The target is acetoacetate decarboxylase from the Terrabacteria group. The site spans several beta strands, a helix near the amino terminus and neighbouring loops.

Target sequence: MAVIVRKWFGLGRLPADLRCQVEAEGLIYLAEYVAVTRRFTGVIPGLRASHSIASYVGALAFTEQRVLGTLSMVPKLAGRVVDARWDGPQAGAATAEISPTGLQLDLDVADVDPKFSGQLALHFKATIGEDVLSRLPRRSLAFDVPAEYVNLAVGVTYSP

The binder is a nanobody (VHH), which starts as: QVQLQESGGGLVQAGGSLRLSCAASGSIEDIFGVGWYRQAPGKEREFVAGIDVFGFTFYADSVKGRFTISRDNAKNTVYLQMNSLKPEDTAVYYCAVKGGGYGAIFDQSTDSVDYWGQGTQVTVSS

Folding the sequences together gives this model.
């Protein structure tokens, strides 16, 4: 495994509607087929984890308006896990740090939903040149996320 | 459907080394991540090491620095090099794959595993 073969077209791409949106917003940076490491310790409905590690395929985009990050749902279309405006309030449950090695998201999930507890981290492993970094309004953000983004990032779906 | 064949287990003295192999066949185009897990008598199966489609590796704290996971794409085989073995490493070692599905392409949780191998015994004598 050995040979791990990517056969699914569209894996790691932005969905067509999001691709159109980011281009219309003034696209600064787009990385598709990005490795995304997730680390989670905590409890949400349907999952209890201690030091859980997972890997996803995703996409990362910066526009003149926002930071957008998606995870591909194999074999499904991508879902958003980061969607934060540069000019938003710099407060909320999540923080993102942008650097030459990508985007690091850290989140206290208790601040997203009272049924949640623990710490969630995502690292979009992208190479970001200084020419891109110098064009960003900021490299550190704080923002709120909807609970659906947490469910997506930890792989919890409707359970019986 | 994916079939997994482990090999390379055996008896070794503490401080010794073993290399485990996991050869995959069948629908290998659906493999996005491979993990090694182990189960000692009377204990739950636990994560040891993993490698994803990007080649990133992940290790349990108990084996970090001693074990190395690697792959040979030409042979559809993943290896676990186990150095500085301790009696506590004694277990049945299982190769496991995460195929296509919801969410992650690799997850260290045993509940997310799509296919398990039959296991290979590793016994480390003191």
């Amino acid at each position: 495994m050995a040979v791990i073969v990517r056969k699914w077209f569209g894996l790691g791409r932005l969905p067509a509607d999001l691709r159109c949106q980011v281009e219309a917003e003034g696209l600064i940076y787009l990385a598709e087929y990005v490795a995304v490491t997730r680390r989670f310790t905590g409890v949400i409905p349907g999952l209890r984890a201690s030091h859980s590690i997972a890997s996803y395929v995703g996409a990362l985009a910066f526009t003149e308006q926002r930071v957008l990050g998606t995870l591909s749902m194999v074999p499904k279309l991508a879902g958003r896990v980061v969607d934060a405006r540069w000019d938003g309030p710099q407060a909320g449950a999540a923080t993102a740090e942008i650097s030459p090695t990508g985007l690091q998201l850290d989140l206290d999930v208790a601040d997203v939903d009272p049924k949640f507890s623990g710490q969630l981290a995502l690292h979009f492993k992208a190479t970001i040149g200084e020419d891109v970094l110098s064009r960003l309004p900021r490299r550190s953000l704080a923002f709120d996320v909807p609970a659906e983004y947490v469910n997506l990032a930890v792989g919890v779906t409707y359970s019986p | 459907q994916v079939q997994l064949q482990e090999s390379g287990g055996g008896l070794v003295q503490a401080g010794g080394s073993l290399r485990l192999s996991c050869a995959a066949s069948g629908s290998i185009e659906d493999i996005f991540g491979v993990g090694w897990y182990r189960q000692a008598p009377g204990k739950e199966r636990e994560f040891v090491a993993g490698i994803d489609v990007f080649g990133f590796t992940f290790y349990a704290d108990s084996v970090k620095g001693r074990f190395t996971i690697s792959r040979d794409n030409a042979k559809n085989t993943v290896y676990l090099q186990m150095n500085s073995l301790k009696p506590e490493d004694t277990a049945v070692y299982y190769c496991a794959v995460k195929g296509g599905g919801y969410g992650a392409i690799f997850d260290q949780s045993t509940d997310s595993v799509d296919y398990w191998g039959q296991g290979t015994q590793v016994t480390v004598s003191s």

Nothing here is measured: all structures and effects on binding are computational predictions. Residues are numbered sequentially along each chain, without an antibody numbering scheme. Each trial makes one replacement in the parent sequence, meaning the best binder so far.

What does p.Ala104Pro do in the binder's CDR3 loop, where alanine rests against target Tyr56? It is predicted to stabilize the complex, and Pro104 enters the parent sequence. Proline keeps the Tyr56 contact, while neighbouring binder Gly103 gains a backbone hydrogen bond with target Met73. Because its ring restricts backbone rotation, proline may hold the loop in a shape that suits the site.

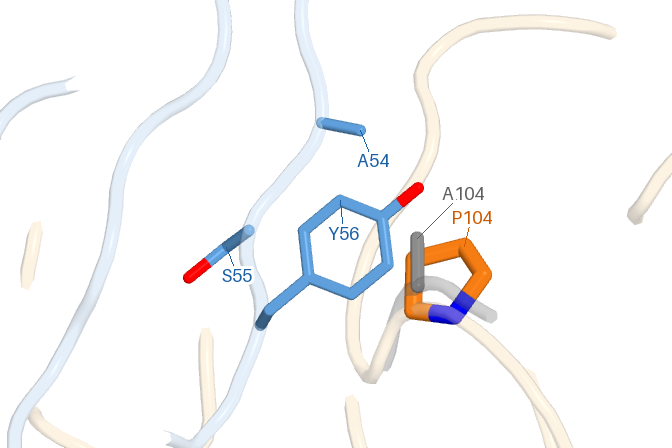
The p.Ala104Pro replacement, with the old side chain in gray, the new one in orange and target Ala54, Ser55 and Tyr56 in blue. In every panel, a dashed line is a polar contact in that particular model; a bond that most other predictions lack is treated as absent in the text.

Binder Phe106 makes a backbone-to-backbone hydrogen bond with target Ser55, so what follows from p.Phe106Arg? The modelled interface deteriorates sharply, and the binder has no reliable placement. Arginine has the same backbone groups, so that bond alone does not explain the result. A long, charged side chain may unsettle this stretch of CDR3.

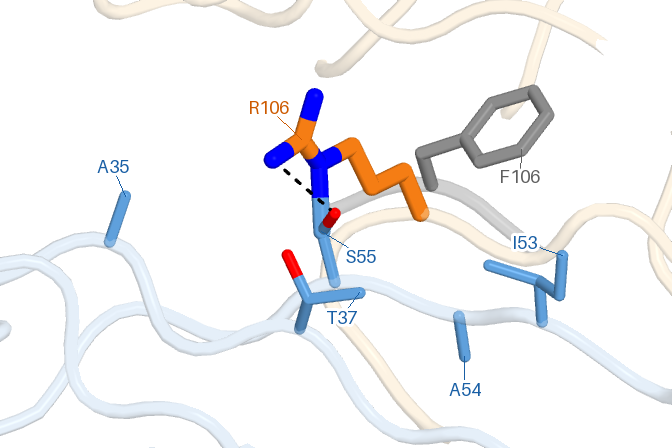
The p.Phe106Arg replacement beside target Ile53, Ala54 and Ser55.

How does p.Pro104Tyr fare, putting an aromatic ring where proline meets target Tyr56? It is predicted to destabilize the complex greatly. No dependable pose emerges, so new contacts cannot be assigned. Tyrosine removes proline's restraint and adds bulk, and since alanine was workable here, bulk is the likelier problem.

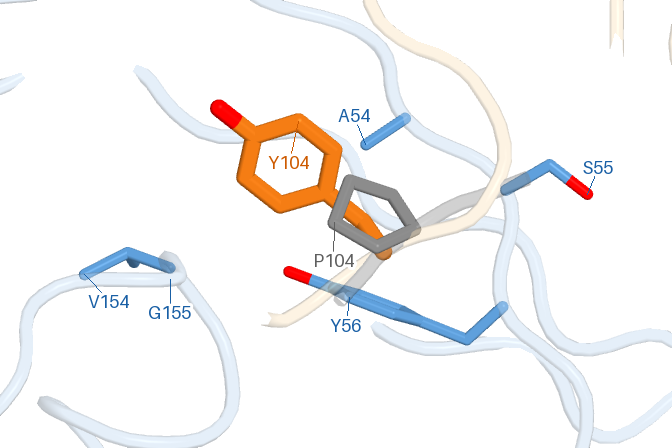
The p.Pro104Tyr replacement with target Tyr56, Val154 and Gly155.

In CDR2, binder Phe54 lies against target Tyr33, Val34, Ala35 and Val57; what happens with p.Phe54Lys? The modelled interface deteriorates severely. The binder shifts, and lysine hydrogen-bonds to the Tyr33 backbone and touches Tyr33 and Ala35, but neither valine. Binder Gly103 also loses its bond to target Met73. The new polar contact apparently cannot make up for leaving a hydrophobic patch partly uncovered.

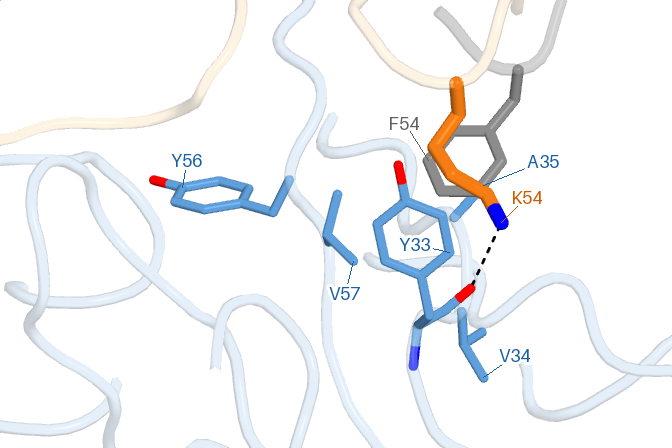
The p.Phe54Lys replacement among target Tyr33, Val34, Ala35 and Val57.

What about p.Phe54Tyr, which offers that same patch the ring plus a hydroxyl? This is predicted to destabilize the complex strongly, leaving the binding arrangement uncertain. The hydroxyl may lack either room or a hydrogen-bonding partner among the nonpolar side chains.

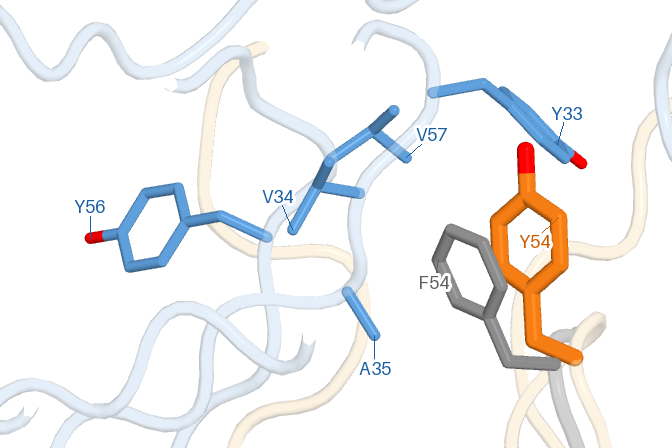
The p.Phe54Tyr variant laid onto the parent's pose, with target Tyr33, Val34, Ala35 and Val57.

The binder's own Val34, in CDR1, only grazes target Met1; what comes of p.Val34Pro? The modelled interface is about as good as before, and the parent sequence keeps valine. Proline touches target Met1 and Val3, and binder Phe106 gains contact with target Ala54. Binder Asp30 switches its salt bridge from target Lys7 to Arg6, while binder Gly103 loses its bond to target Met73. These gains and losses seem to cancel.

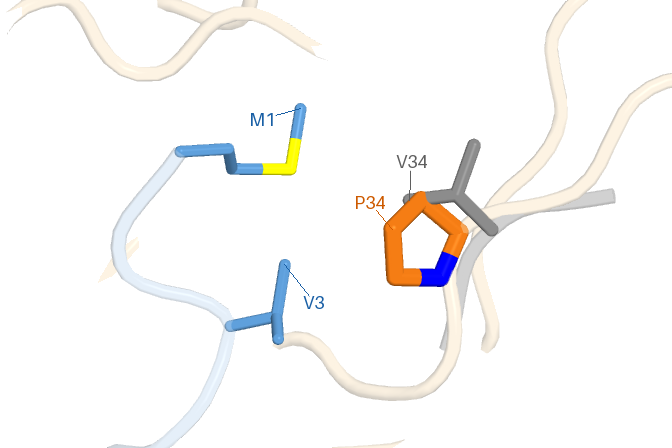
The p.Val34Pro replacement next to target Met1 and Val3.

What is the effect of p.Gly103Asp, at the CDR3 glycine whose backbone bonds to that of target Met73? It is predicted to destabilize the complex. Aspartate touches Met73, but the hydrogen bond disappears, as does the contact between binder Phe54 and target Val34. Glycine may permit a backbone shape that aspartate resists, and a carboxylate is a poor partner for methionine.

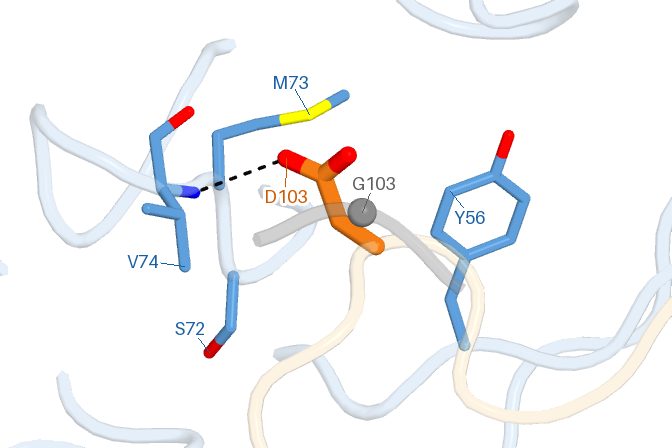
The p.Gly103Asp replacement with target Tyr56, Ser72, Met73 and Val74.

How does p.Phe54Val compare, with a small hydrophobic branch in place of the ring on target Tyr33, Val34, Ala35 and Val57? The modelled interface deteriorates greatly, and no trustworthy pose results. Valine is probably too short to span the surface that phenylalanine covers.

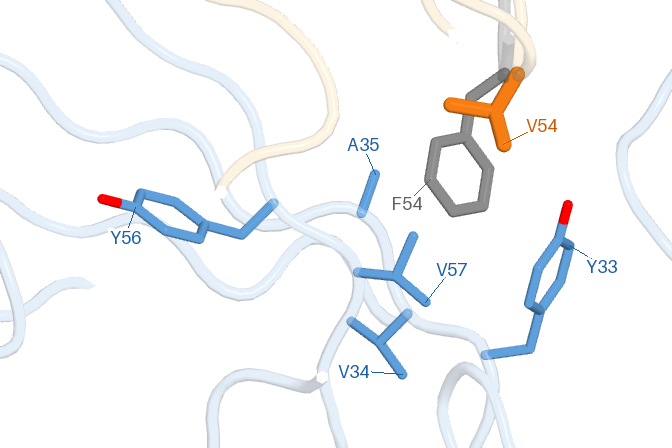
The p.Phe54Val variant laid onto the parent's pose, near target Tyr33, Val34, Ala35 and Val57.

What does the neutral, polar side chain of p.Phe106Asn do where the binder's backbone pairs with target Ser55? It is predicted to destabilize the complex severely, and the binder cannot be placed with confidence. Positive charge therefore cannot account for both results at this position. Arginine and asparagine each remove a hydrophobic ring, which may support the loop, although the parent's contacts do not establish this.

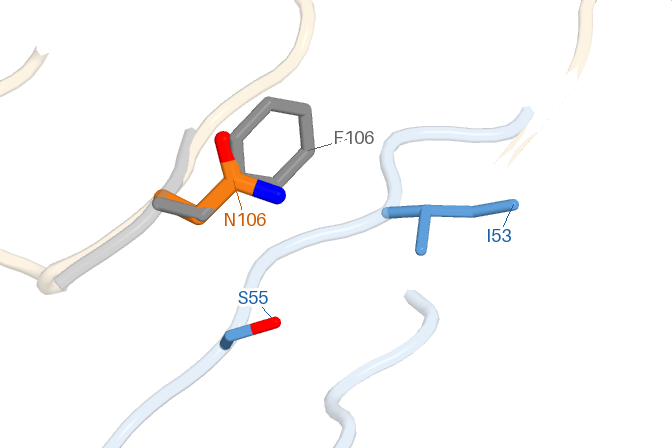
The p.Phe106Asn replacement beside target Ile53 and Ser55.

Binder Ile105 also pairs its backbone with target Ser55, and nestles against Ser55, Tyr56 and Val57; where does p.Ile105Glu lead? The modelled interface deteriorates drastically, with no credible pose to inspect. Isoleucine is hydrophobic and favors an extended backbone. Glutamate may both loosen the strand pairing and put a charge where water has limited access.

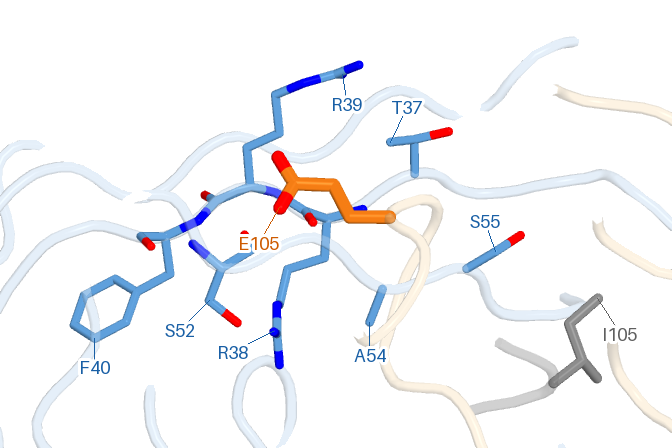
The p.Ile105Glu variant laid onto the parent's pose, with target Thr37, Arg38, Arg39, Ala54 and Ser55.

And p.Asp52Asn, at the CDR2 aspartate that touches and hydrogen-bonds to target Ser55? Despite the similar shape, it is predicted to destabilize the complex greatly, and the new contacts are undetermined. Asparagine removes the charge and exchanges an acceptor oxygen for a donor group. The serine may need the stronger acceptor that a carboxylate provides.

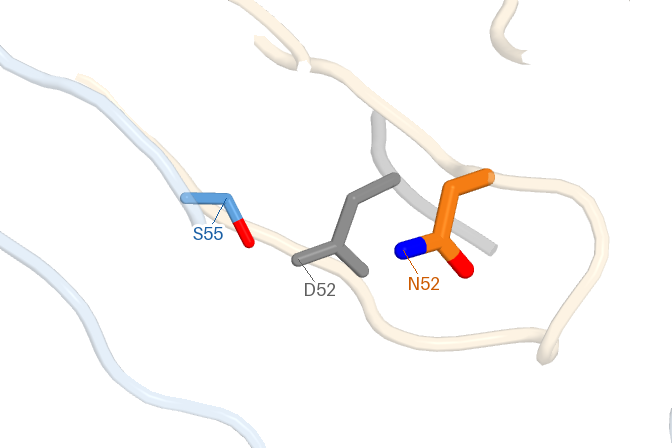
The p.Asp52Asn replacement with target Ser55.

What happens when p.Phe54Gly removes the side chain that meets target Tyr33, Val34, Ala35 and Val57? The modelled interface deteriorates steeply, and the binder's position becomes unclear. Glycine offers nothing to cover the patch, and its flexibility may also loosen CDR2.

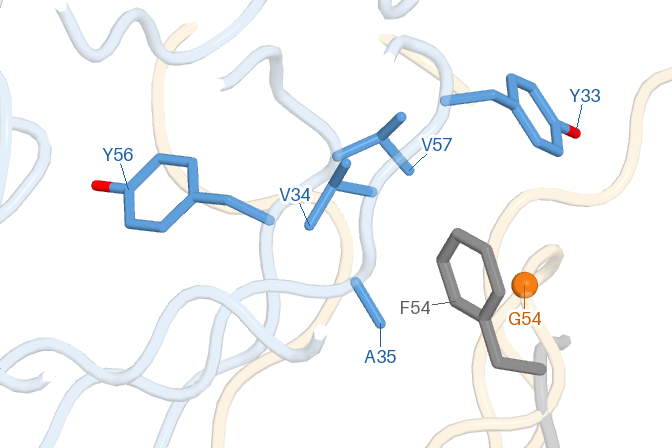
The p.Phe54Gly replacement opposite target Tyr33, Val34, Ala35 and Val57.

How does the proline's contact with target Tyr56 compare with what p.Pro104His offers? Histidine is predicted to destabilize the complex strongly and yields no convincing pose. Though smaller than tyrosine, it may still be too large for a position that accepts alanine and proline.

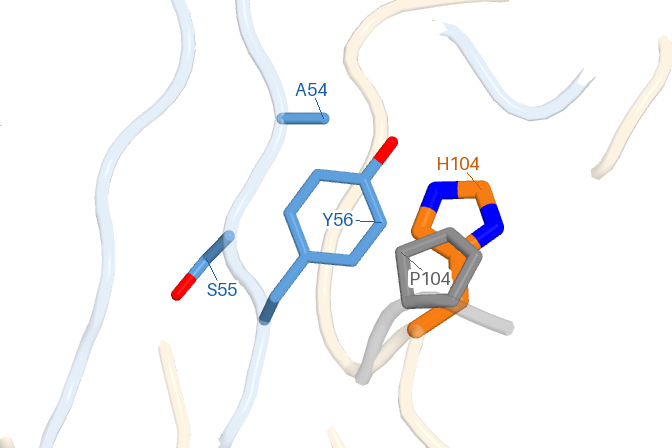
The p.Pro104His replacement near target Ala54, Ser55 and Tyr56.

What of p.Pro104Phe, which brings a nonpolar aromatic ring to the same spot beside target Tyr56? Again the modelled interface deteriorates sharply, without a reliable arrangement of the partners. Tyrosine, histidine and phenylalanine differ in polarity yet share an outcome, which suggests that size and loop shape govern this position.

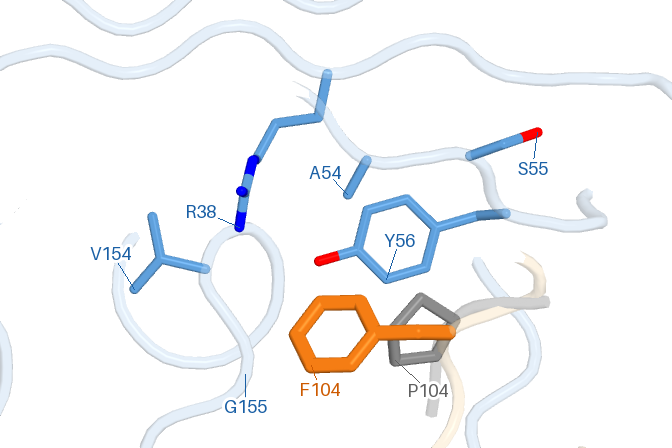
The p.Pro104Phe replacement with target Arg38, Tyr56, Val154 and Gly155.

Isoleucine is one carbon larger than valine, so how does p.Phe54Ile fare where the ring covers target Tyr33, Val34, Ala35 and Val57? It is predicted to destabilize the complex severely, and no well-supported pose appears. Taken with lysine, tyrosine, valine and glycine, this suggests that the patch wants a broad, flat, wholly nonpolar side chain.

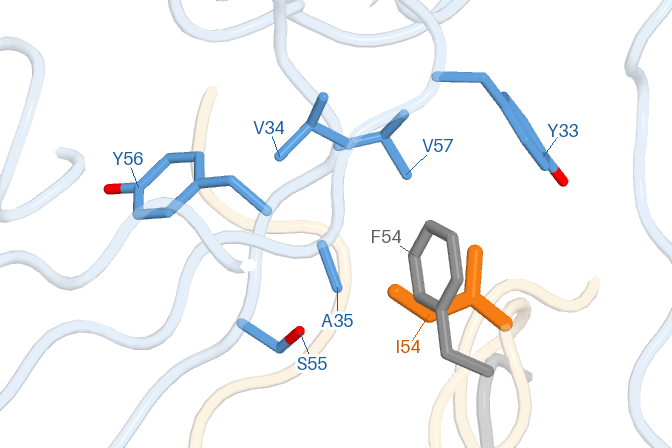
The p.Phe54Ile replacement among target Tyr33, Val34, Ala35 and Val57.

Binder Gly101, in CDR3, only brushes target Trp8 and Met73; what does p.Gly101Ala change? The modelled interface improves greatly, and Ala101 joins Pro104 in the parent sequence. Alanine sits against target Trp8 and Leu11. Around it, binder Tyr102 gains contact with Trp8, binder Phe32 reaches Leu11, and binder Glu29 makes a backbone hydrogen bond to Trp8. The added methyl group probably fills a small hydrophobic gap and steadies the loop, helping CDR1 and CDR3 close around the end of the target's helix.

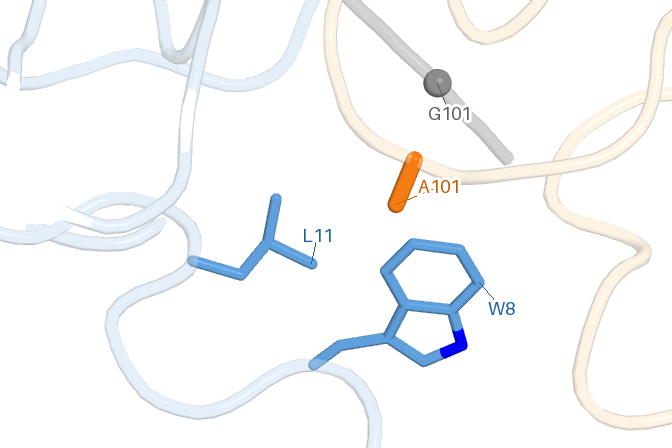
The p.Gly101Ala replacement with target Trp8 and Leu11, the old binder laid onto the new pose.

The best design overall carries p.Gly101Ala and p.Ala104Pro. Its interface is modelled with confidence and is predicted to be far better than the starting one.

Final sequence: QVQLQESGGGLVQAGGSLRLSCAASGSIEDIFGVGWYRQAPGKEREFVAGIDVFGFTFYADSVKGRFTISRDNAKNTVYLQMNSLKPEDTAVYYCAVKGGAYGPIFDQSTDSVDYWGQGTQVTVSS

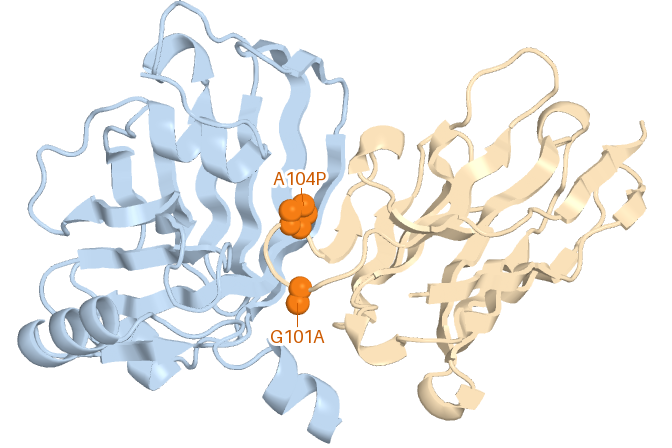
The whole final complex, with the target in pale blue, the binder in pale orange and the side chains that differ from the start as orange spheres.

What, then, does this target want from a binder? The predictions favor a CDR3 that runs along the target's strand, with binder Ile105 and Phe106 making backbone bonds to target Ser55, and binder Gln108 to target Ile53. They favor hydrophobic side chains at binder positions 105 and 106; in the final model, Phe106 also lies against target Ala54 and Ser55. Earlier in the loop, they favor a small nonpolar Ala101 against target Trp8 and Leu11, a compact Pro104 on target Tyr56, and Gly103, whose backbone now bonds to target Ser72. Binder Tyr102, never itself replaced, spans from target Trp8 and Leu11 to the loop from Ser72 to Pro75.

In CDR2, the predictions favor the carboxylate of Asp52 at target Ser55 and the plain aromatic ring of Phe54 over target Tyr33, Val34, Ala35 and Val57. Binder Phe32, Phe56 and Phe58 add packing, and binder Glu29 and Asp30 form salt bridges with target Lys7, though no trial tests these residues. In the binder, the predictions argue against aromatic bulk at 104, acidic side chains at 103 or 105, polar or charged ones at 106, an amide at 52, and every replacement tried for Phe54.